Nanobody mutations at a helical surface of Nocardia BetI

The starting design was a 121-residue nanobody modelled against helices of the HTH-type transcriptional regulator BetI from Nocardia.

Target sequence: MGNREDLLAGARKAILERGLAKVTARDIASAAGVSLAAIGYHFGSKDRLIAEAVLEAMGTEIGDDFEAVIRAAAAGRTPAESLAPTVDGLLGILERNRDQLVLGMENGMAATRSPETQVIMADATDRACVELAATLRESFPDMAEEDASAVAKFYFTMFQGIAVLWLLAPATNLITGAEFARVFRALG

Starting design: EVQLVESGGGLVQPGGSLTLSCAASGFTFSKYRVAWYRQAPGKKRELVAGISTGGSTNYADSVKGRFTISRDNAKNSVYLQMNSLRAEDTAVYYCAAILYARGSFILIVYWGQGTLVTVSS

A model of the two together, with the target as the first chain:
Amino acid sequence: MGNREDLLAGARKAILERGLAKVTARDIASAAGVSLAAIGYHFGSKDRLIAEAVLEAMGTEIGDDFEAVIRAAAAGRTPAESLAPTVDGLLGILERNRDQLVLGMENGMAATRSPETQVIMADATDRACVELAATLRESFPDMAEEDASAVAKFYFTMFQGIAVLWLLAPATNLITGAEFARVFRALG
Amino acid sequence: EVQLVESGGGLVQPGGSLTLSCAASGFTFSKYRVAWYRQAPGKKRELVAGISTGGSTNYADSVKGRFTISRDNAKNSVYLQMNSLRAEDTAVYYCAAILYARGSFILIVYWGQGTLVTVSS
Repeated sequence: MGNREDLLAGARKAILERGLAKVTARDIASAAGVSLAAIGYHFGSKDRLIAEAVLEAMGTEIGDDFEAVIRAAAAGRTPAESLAPTVDGLLGILERNRDQLVLGMENGMAATRSPETQVIMADATDRACVELAATLRESFPDMAEEDASAVAKFYFTMFQGIAVLWLLAPATNLITGAEFARVFRALG
Repeated sequence: EVQLVESGGGLVQPGGSLTLSCAASGFTFSKYRVAWYRQAPGKKRELVAGISTGGSTNYADSVKGRFTISRDNAKNSVYLQMNSLRAEDTAVYYCAAILYARGSFILIVYWGQGTLVTVSS
């Protein structure tokens, strides 16, 4: 009971310190303050424990938060009017998703060294953008399919840049929704 | 130990059919998206078909209408029914189990060893 919860917490800590590719069963047992044998007893394997720890750390996926932000920003607004509240909403989910973002940065760097992983990452990213585009079209039924796809890619790409900057330089002045709207006025 | 074992590959004539199977063990299969990828000699590995945890499917344009992916969570298995096979379908086919956290690039992937499909007269 306590050992299972300790193992999950230890796995999360060890993964954040070592990265998904490098973490060992010994790292996890040490971080959890339990014997190596406890992993086999409670989870059957290191790999199963890591997968469960990642699932637990995800809690609500960032994707779910992302979709909720889009829907809330869309309520009673046009697509153009939703931009500023979407940006502000995405800023508002950073703190609660910090662990997922850190793990994603670590995992993303490892993918740069693996063509097979990059194939999976590209397919998964494309599929995530398709889902986000579907959410946009639910919120904006008159939006053309091509426009929804482009806006989804834009929001996804923008969020990744914001998240990386926030993780690396949390004291920086991140772009606001109002500033984002100003950018389009200035460039356009 | 996490394992994905593909089976059902072989030599088949154009227009023929094959069913590929992928048996999974050592992880919570129902929580993973599963996909078939293929790699022809000298080419990059490419998606063929995928099936989500909820059963939603997607297909590469080159195989739509000819291939069908399905999963059986009770048997920890995924299947690829391949019909109307063509010479360009010749490749090693790989099963992958994928855990992806949208918006964060968290990705856990388990690969099978691959099974060869040869479409030749």

Residues are numbered sequentially along each chain, without an antibody numbering scheme. The nanobody's CDR3 made most of the contacts, placing R102 among acidic target residues and F105 against target M121 and F156. Framework residues Y37 and W111 lay along the target stretch from E116 to D123. All structures and effects on binding described here were computed predictions, and none was measured.

1. The first mutant combined R102S, I106T and Y110K in CDR3. R102 had formed salt bridges with target E61, D64, E67 and E131, I106 had rested on target Q100 and L103, and Y110 had grazed target D47. Predicted affinity fell far below that of the starting design. No reliable pose emerged, and although the lost salt bridges were a plausible cause, the mutations could not be judged separately.

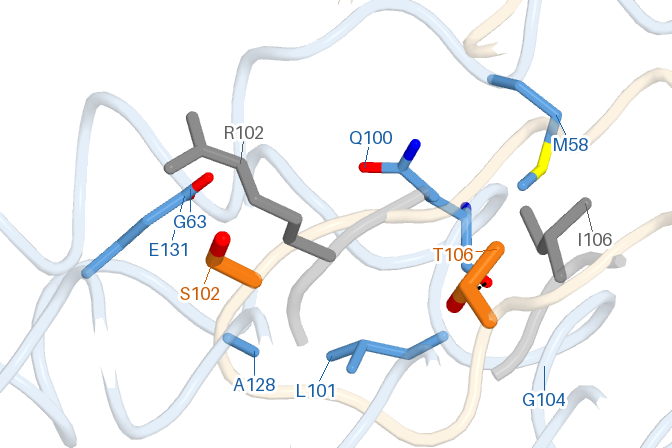
R102S and I106T near target G63, Q100 and E131, with old side chains gray, new ones orange and target residues blue. Only one of the repeated predictions is pictured each time, with dashes for its possible hydrogen bonds; only those that persist from model to model count as bonds in the text.

2. R102P, S104Y and L107I were also made in the starting design. They replaced the same arginine, a serine against target Q100 and a leucine against target I120 and M121. The mutant ranked far lower and could not be placed with confidence. Proline removed the charge and may have distorted CDR3, though either companion mutation could have contributed.

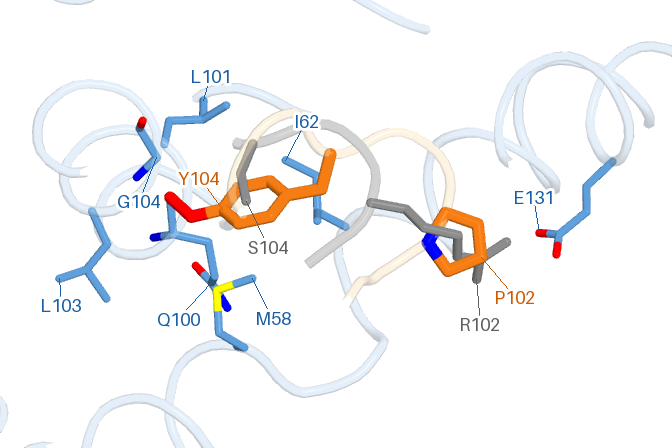
R102P and S104Y with target I62, Q100 and E131.

3. G103M added a side chain where CDR3 had only made a backbone hydrogen bond to target Q160. The modelled interaction got stronger, making this the best design so far. M103 kept that bond and settled against target I62, F66, F156 and F159. Filling this hydrophobic pocket with a flexible, nonpolar side chain probably outweighed the loss of R102's backbone hydrogen bond to target G63.

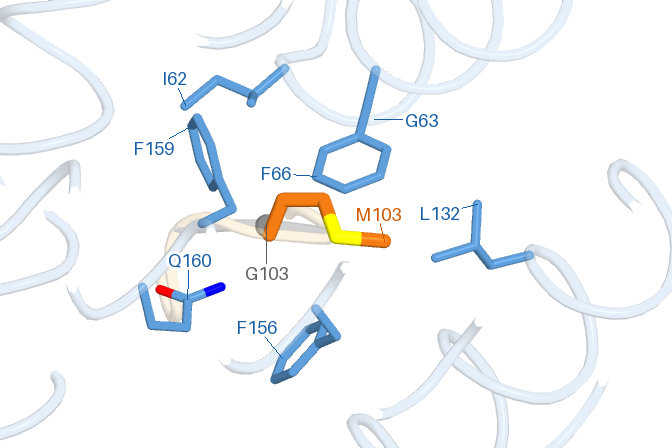
G103M with target I62, F66, F156, F159 and Q160.

4. G26Y and T28Y in CDR1 accompanied Y100N in CDR3. G26 had brushed target R48, T28 had hydrogen-bonded to target E52, and Y100 had lain against target M121 and A124 while bonding to T125. Predicted affinity was about unchanged, and the mutations were not kept. Y26 and N100 made only glancing contacts and Y28 no steady one, suggesting that the old contacts were dispensable or their loss was offset.

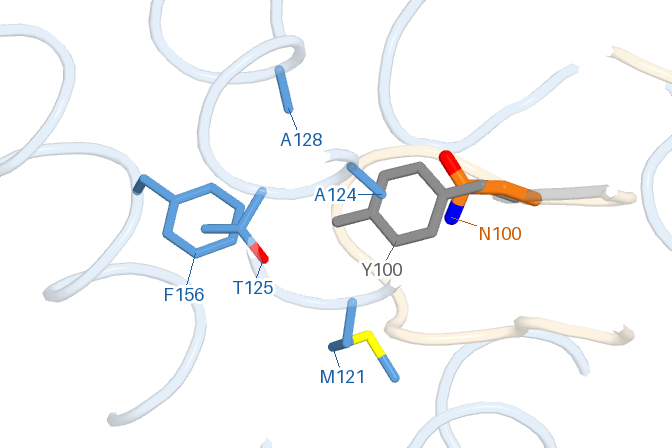
Y100N with target M121, A124 and T125.

5. L107V and V109W changed CDR3 residues that both touched target I120, with L107 also reaching target M121. The pair was expected to enhance affinity and was carried forward. In a shifted pose, V107 met target M121 and A124 and kept its backbone bond to target N107, while W109 covered target T117 and I120. Binder Y32 gained a hydrogen bond to target E56. The benefit could have come from either side chain or from the overall repositioning.

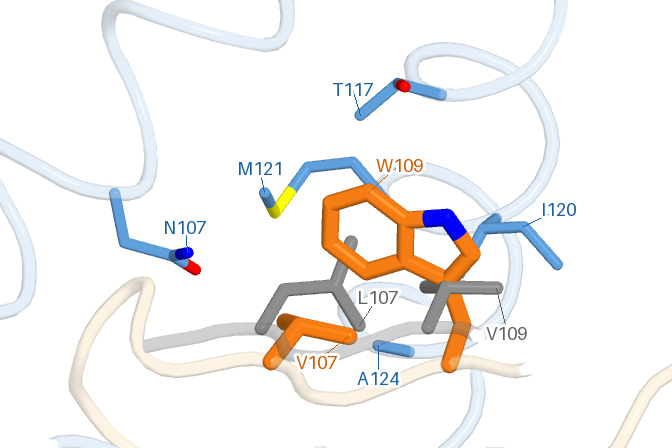
L107V and V109W with target T117, I120, M121 and A124.

6. I106L altered a CDR3 residue lying against target A51, L55, Q100 and L103. It ranked about level with the best design so far and was set aside. Of those partners, L106 retained only L103, while binder M103 gained target L132. Either aliphatic shape seemed acceptable here.

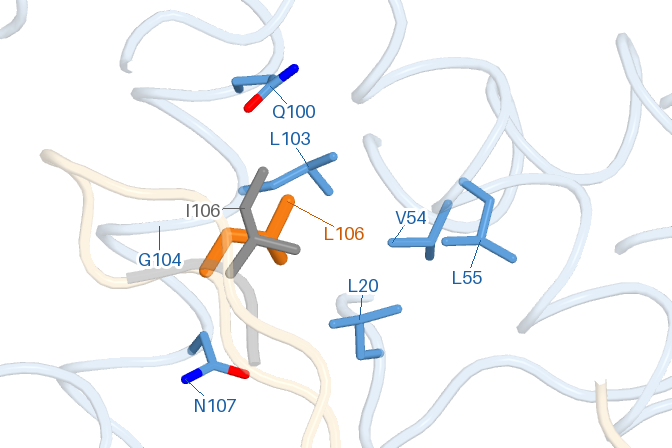
I106L with target L55, Q100 and L103.

7. W109A removed the indole ring covering target T117 and I120. The modelled interaction held roughly steady, and W109 stayed in the design. Alanine still touched target I120, implying that the large ring was not essential.

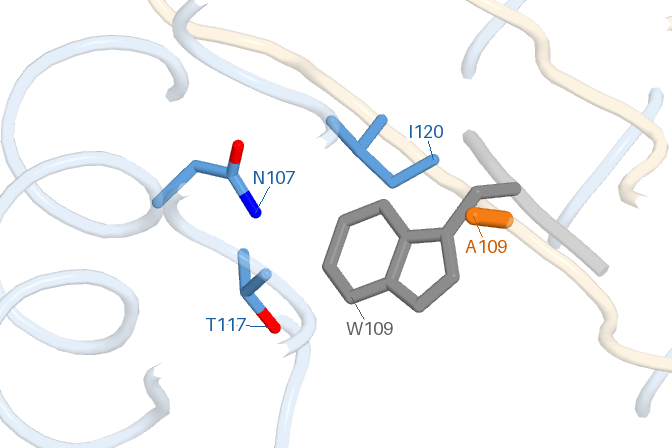
W109A with target N107, T117 and I120.

8. W109L put leucine in place of the same tryptophan over target T117 and I120. Predicted affinity fell sharply. L109 still reached target I120, but the pose moved, separating binder Y32 and L99 from target E56 and binder N58 from target R127. Since alanine had been tolerated, leucine's branched shape and the accompanying shift were likelier causes than lost bulk.

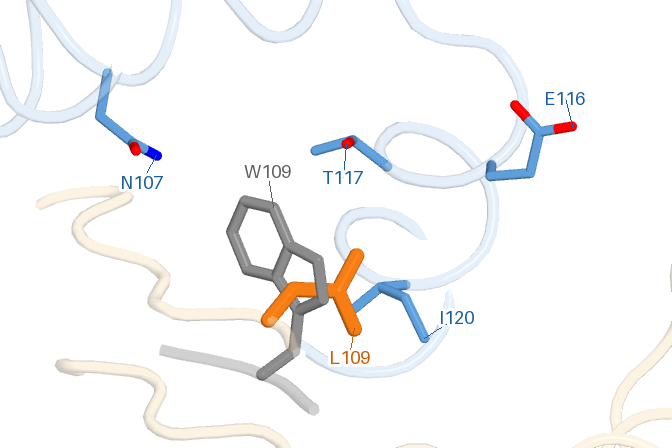
W109L with target E116, T117 and I120.

9. I98W, S104T and I106L were combined in CDR3. I98 had touched target I120, S104 had skimmed target Q100 and Q160, and I106 had contacted target A51, L55, Q100 and L103. Predicted affinity rose, and this mutant became the best design so far. W98 spread across target I120, D123 and A124, T104 met target I62, and L106 lay against target L55, L103 and N107. Because I106L alone had been neutral, the added packing at 98 or 104 was a plausible explanation, though neither was tested alone.

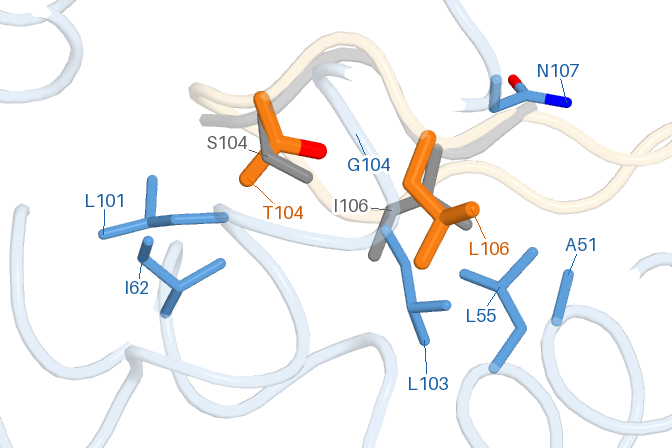
I106L and S104T with target L55, I62, L103 and N107.

10. F27W in CDR1 was joined by L99G and R102I in CDR3. F27 had only grazed target R4, L99 had leaned on target L55, and R102 had paired with target D64, E67 and E131. The combination was expected to hurt binding greatly and gave no dependable pose. As in the other mutants lacking R102, lost charge pairing was a suspect, but glycine could also have loosened the loop.

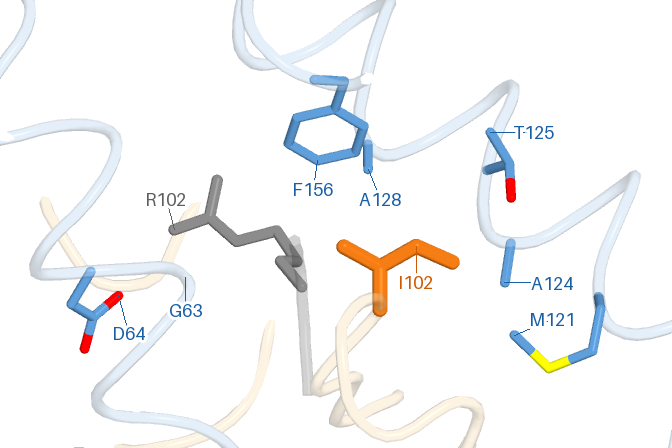
R102I with target G63, D64 and A128.

11. M103G restored the original glycine, withdrawing methionine from target F66, F156 and F159. The modelled interaction got weaker. The backbone hydrogen bond to target Q160 survived, which supported side-chain packing in the aromatic pocket as the source of methionine's advantage.

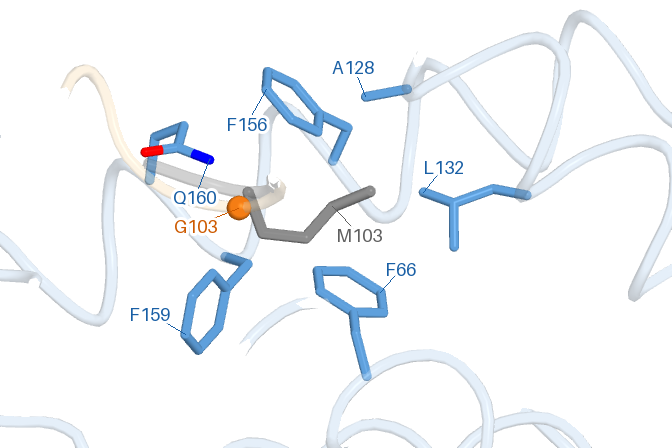
M103G with target F66, F156, F159 and Q160.

12. L106I was paired with Y110N. L106 had contacted target L55, L103 and N107, while Y110 had hydrogen-bonded to target R4 and E52 and rested against the latter. This mutant ranked far below the best design so far. I106 still found target L55 and L103, plus Q100, but N110 traded the tyrosine's contacts for a hydrogen bond to target R48. Losing tyrosine was the likelier cause, since isoleucine and leucine had been interchangeable at 106 in an earlier background.

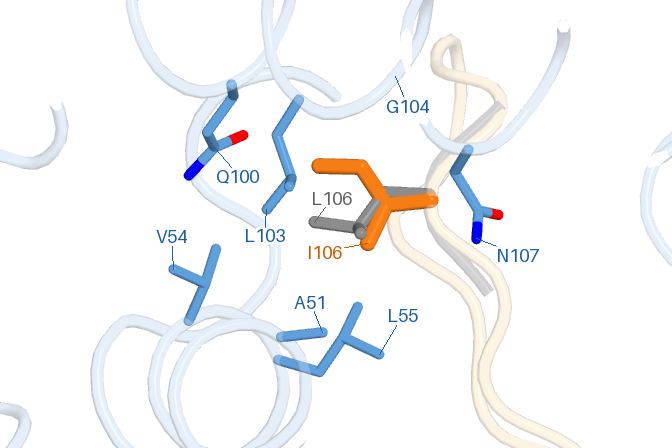
L106I with target L55, Q100, L103 and N107.

13. R33F in CDR1 came with F105A and L106S in CDR3. R33 had sat against the like-charged target R127, F105 against target G104, M121, F156 and Q160, and L106 against target L55, L103 and N107. Together they were expected to reduce affinity severely. F33 stayed on target R127, A105 made only faint contacts, and S106 touched target M58 and bonded to the backbone of target G104. Lost hydrophobic packing probably outweighed any relief of charge repulsion.

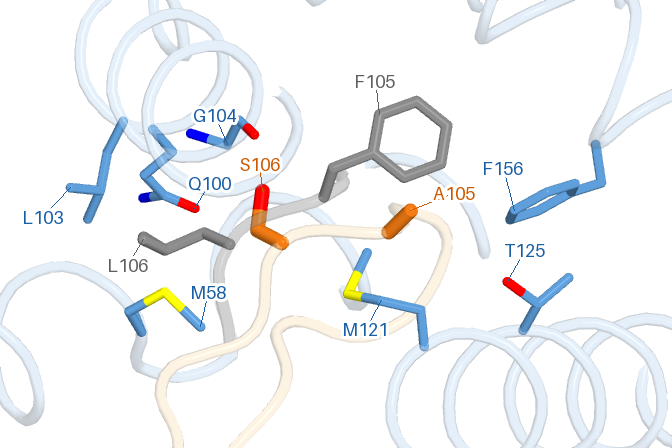
F105A and L106S with target M58, G104, M121 and F156.

14. Y100H exchanged the CDR3 ring resting on target A124 and A128 for a smaller one. Predicted affinity hardly moved, so tyrosine was retained. H100 lay against target A124 and hydrogen-bonded to its backbone. Together with the mutant containing Y100N, this suggested a tolerant position.

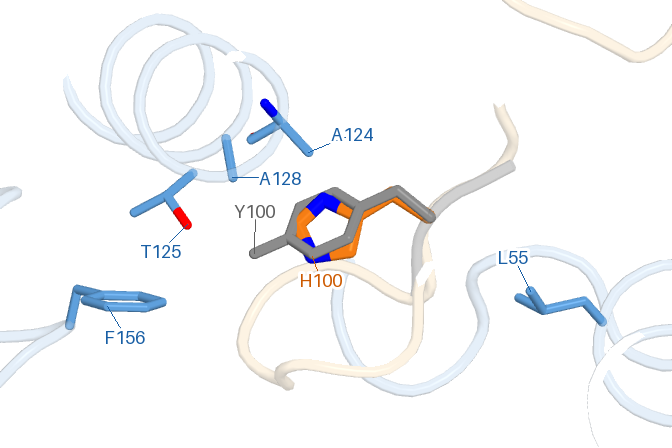
Y100H with target A124, T125 and A128.

15. K31H replaced a CDR1 lysine in marginal contact with target E56. The mutant ranked lower. H31 had no persistent target contact. Weaker attraction to the nearby glutamate was possible, but the contacts explained little.

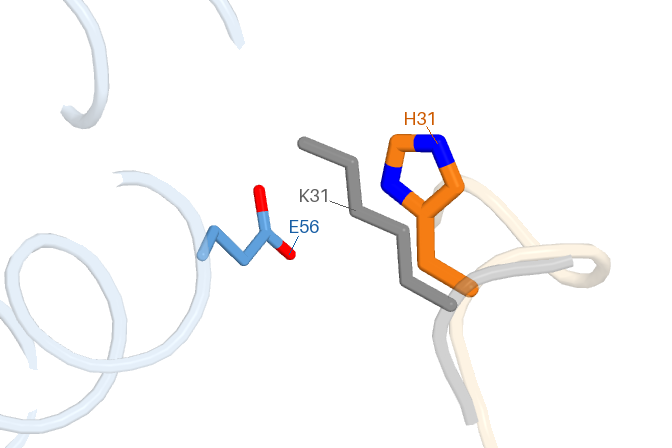
K31H with target E56.

16. Y32L removed the CDR1 tyrosine that hydrogen-bonded to target E52. The modelled interaction became much weaker. L32 made no lasting contact, and binder V2, R45 and L106 lost packing against target R4, E116 and L55, respectively. Leucine could not replace the hydroxyl's bond, and new contacts by binder R102 and I108 apparently failed to compensate.

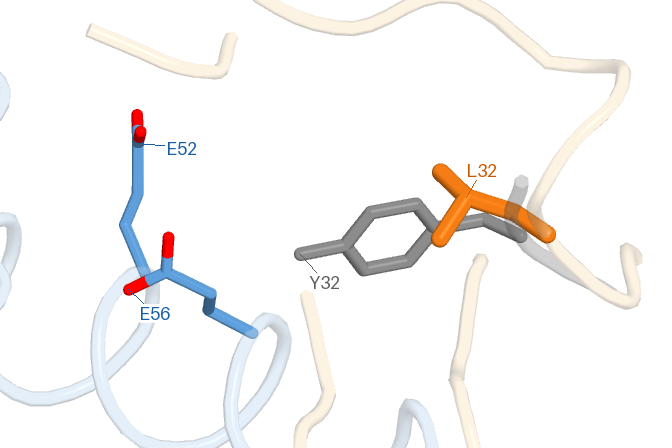
Y32L with target E52 and E56.

17. A35R lengthened a CDR1 residue that had scarcely reached target D123. Predicted affinity dropped steeply. R35 formed a salt bridge with target D123 but also approached the positive target R127, and binder R45 lost its salt bridge to target E116. Repulsion and crowding may have cost more than the new ion pair supplied.

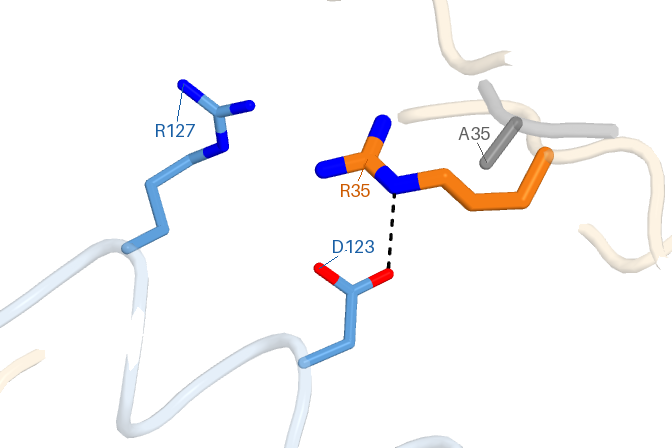
A35R with target D123 and R127.

18. V107Y enlarged a CDR3 residue that touched target M121 and made a backbone hydrogen bond to target N107. It was expected to hurt binding substantially. Y107 preserved both contacts, although binder R45 and R102 lost packing against target E116 and A128, respectively. The local contacts did not explain the result, but the ring may have been too bulky for a site that had accommodated leucine and valine.

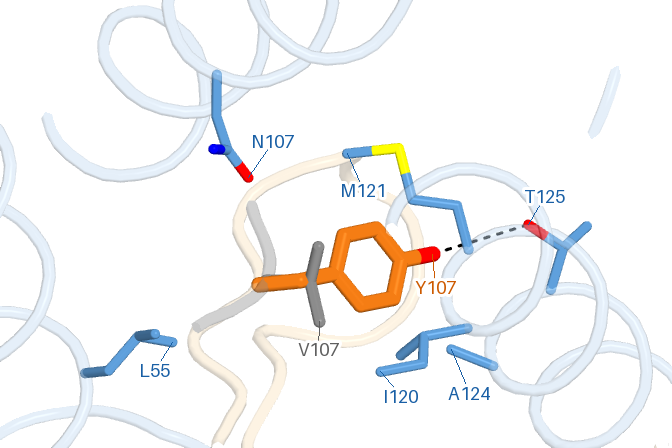
V107Y with target N107, I120, M121 and A124.

The best design overall was mutant 9, which carried I98W, G103M, S104T, I106L, L107V and V109W. It ranked far higher than the starting design, and its interface was predicted with confidence.

Final design: EVQLVESGGGLVQPGGSLTLSCAASGFTFSKYRVAWYRQAPGKKRELVAGISTGGSTNYADSVKGRFTISRDNAKNSVYLQMNSLRAEDTAVYYCAAWLYARMTFLVIWYWGQGTLVTVSS

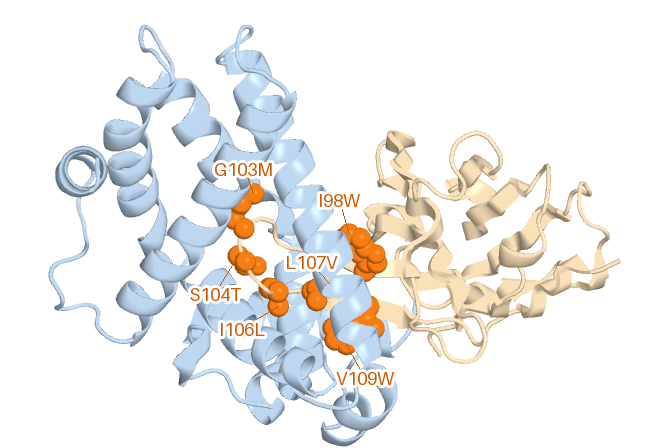
The whole final complex, with the target pale blue, the binder pale orange and side chains that differ from the start as orange spheres.

The predictions favored a largely hydrophobic CDR3 bordered by specific polar contacts. The clearest preference was for methionine at binder position 103, reaching target F66, F156 and F159, and tyrosine at 32, bonding to target E52. Lysine was also preferred to histidine at 31. Combined mutations gave less direct support for arginine at 102 among the target's acidic residues, phenylalanine at 105 and a hydrogen-bonding tyrosine at 110. The same caution applied to the packing supplied by binder W98, T104 and aliphatic residues at 106 and 107.

Binder position 100 tolerated smaller polar residues, and 109 accepted tryptophan or alanine. The predictions disfavored emptying the aromatic pocket, leucine at 32 or 109, tyrosine at 107, and arginine at 35 beside target R127.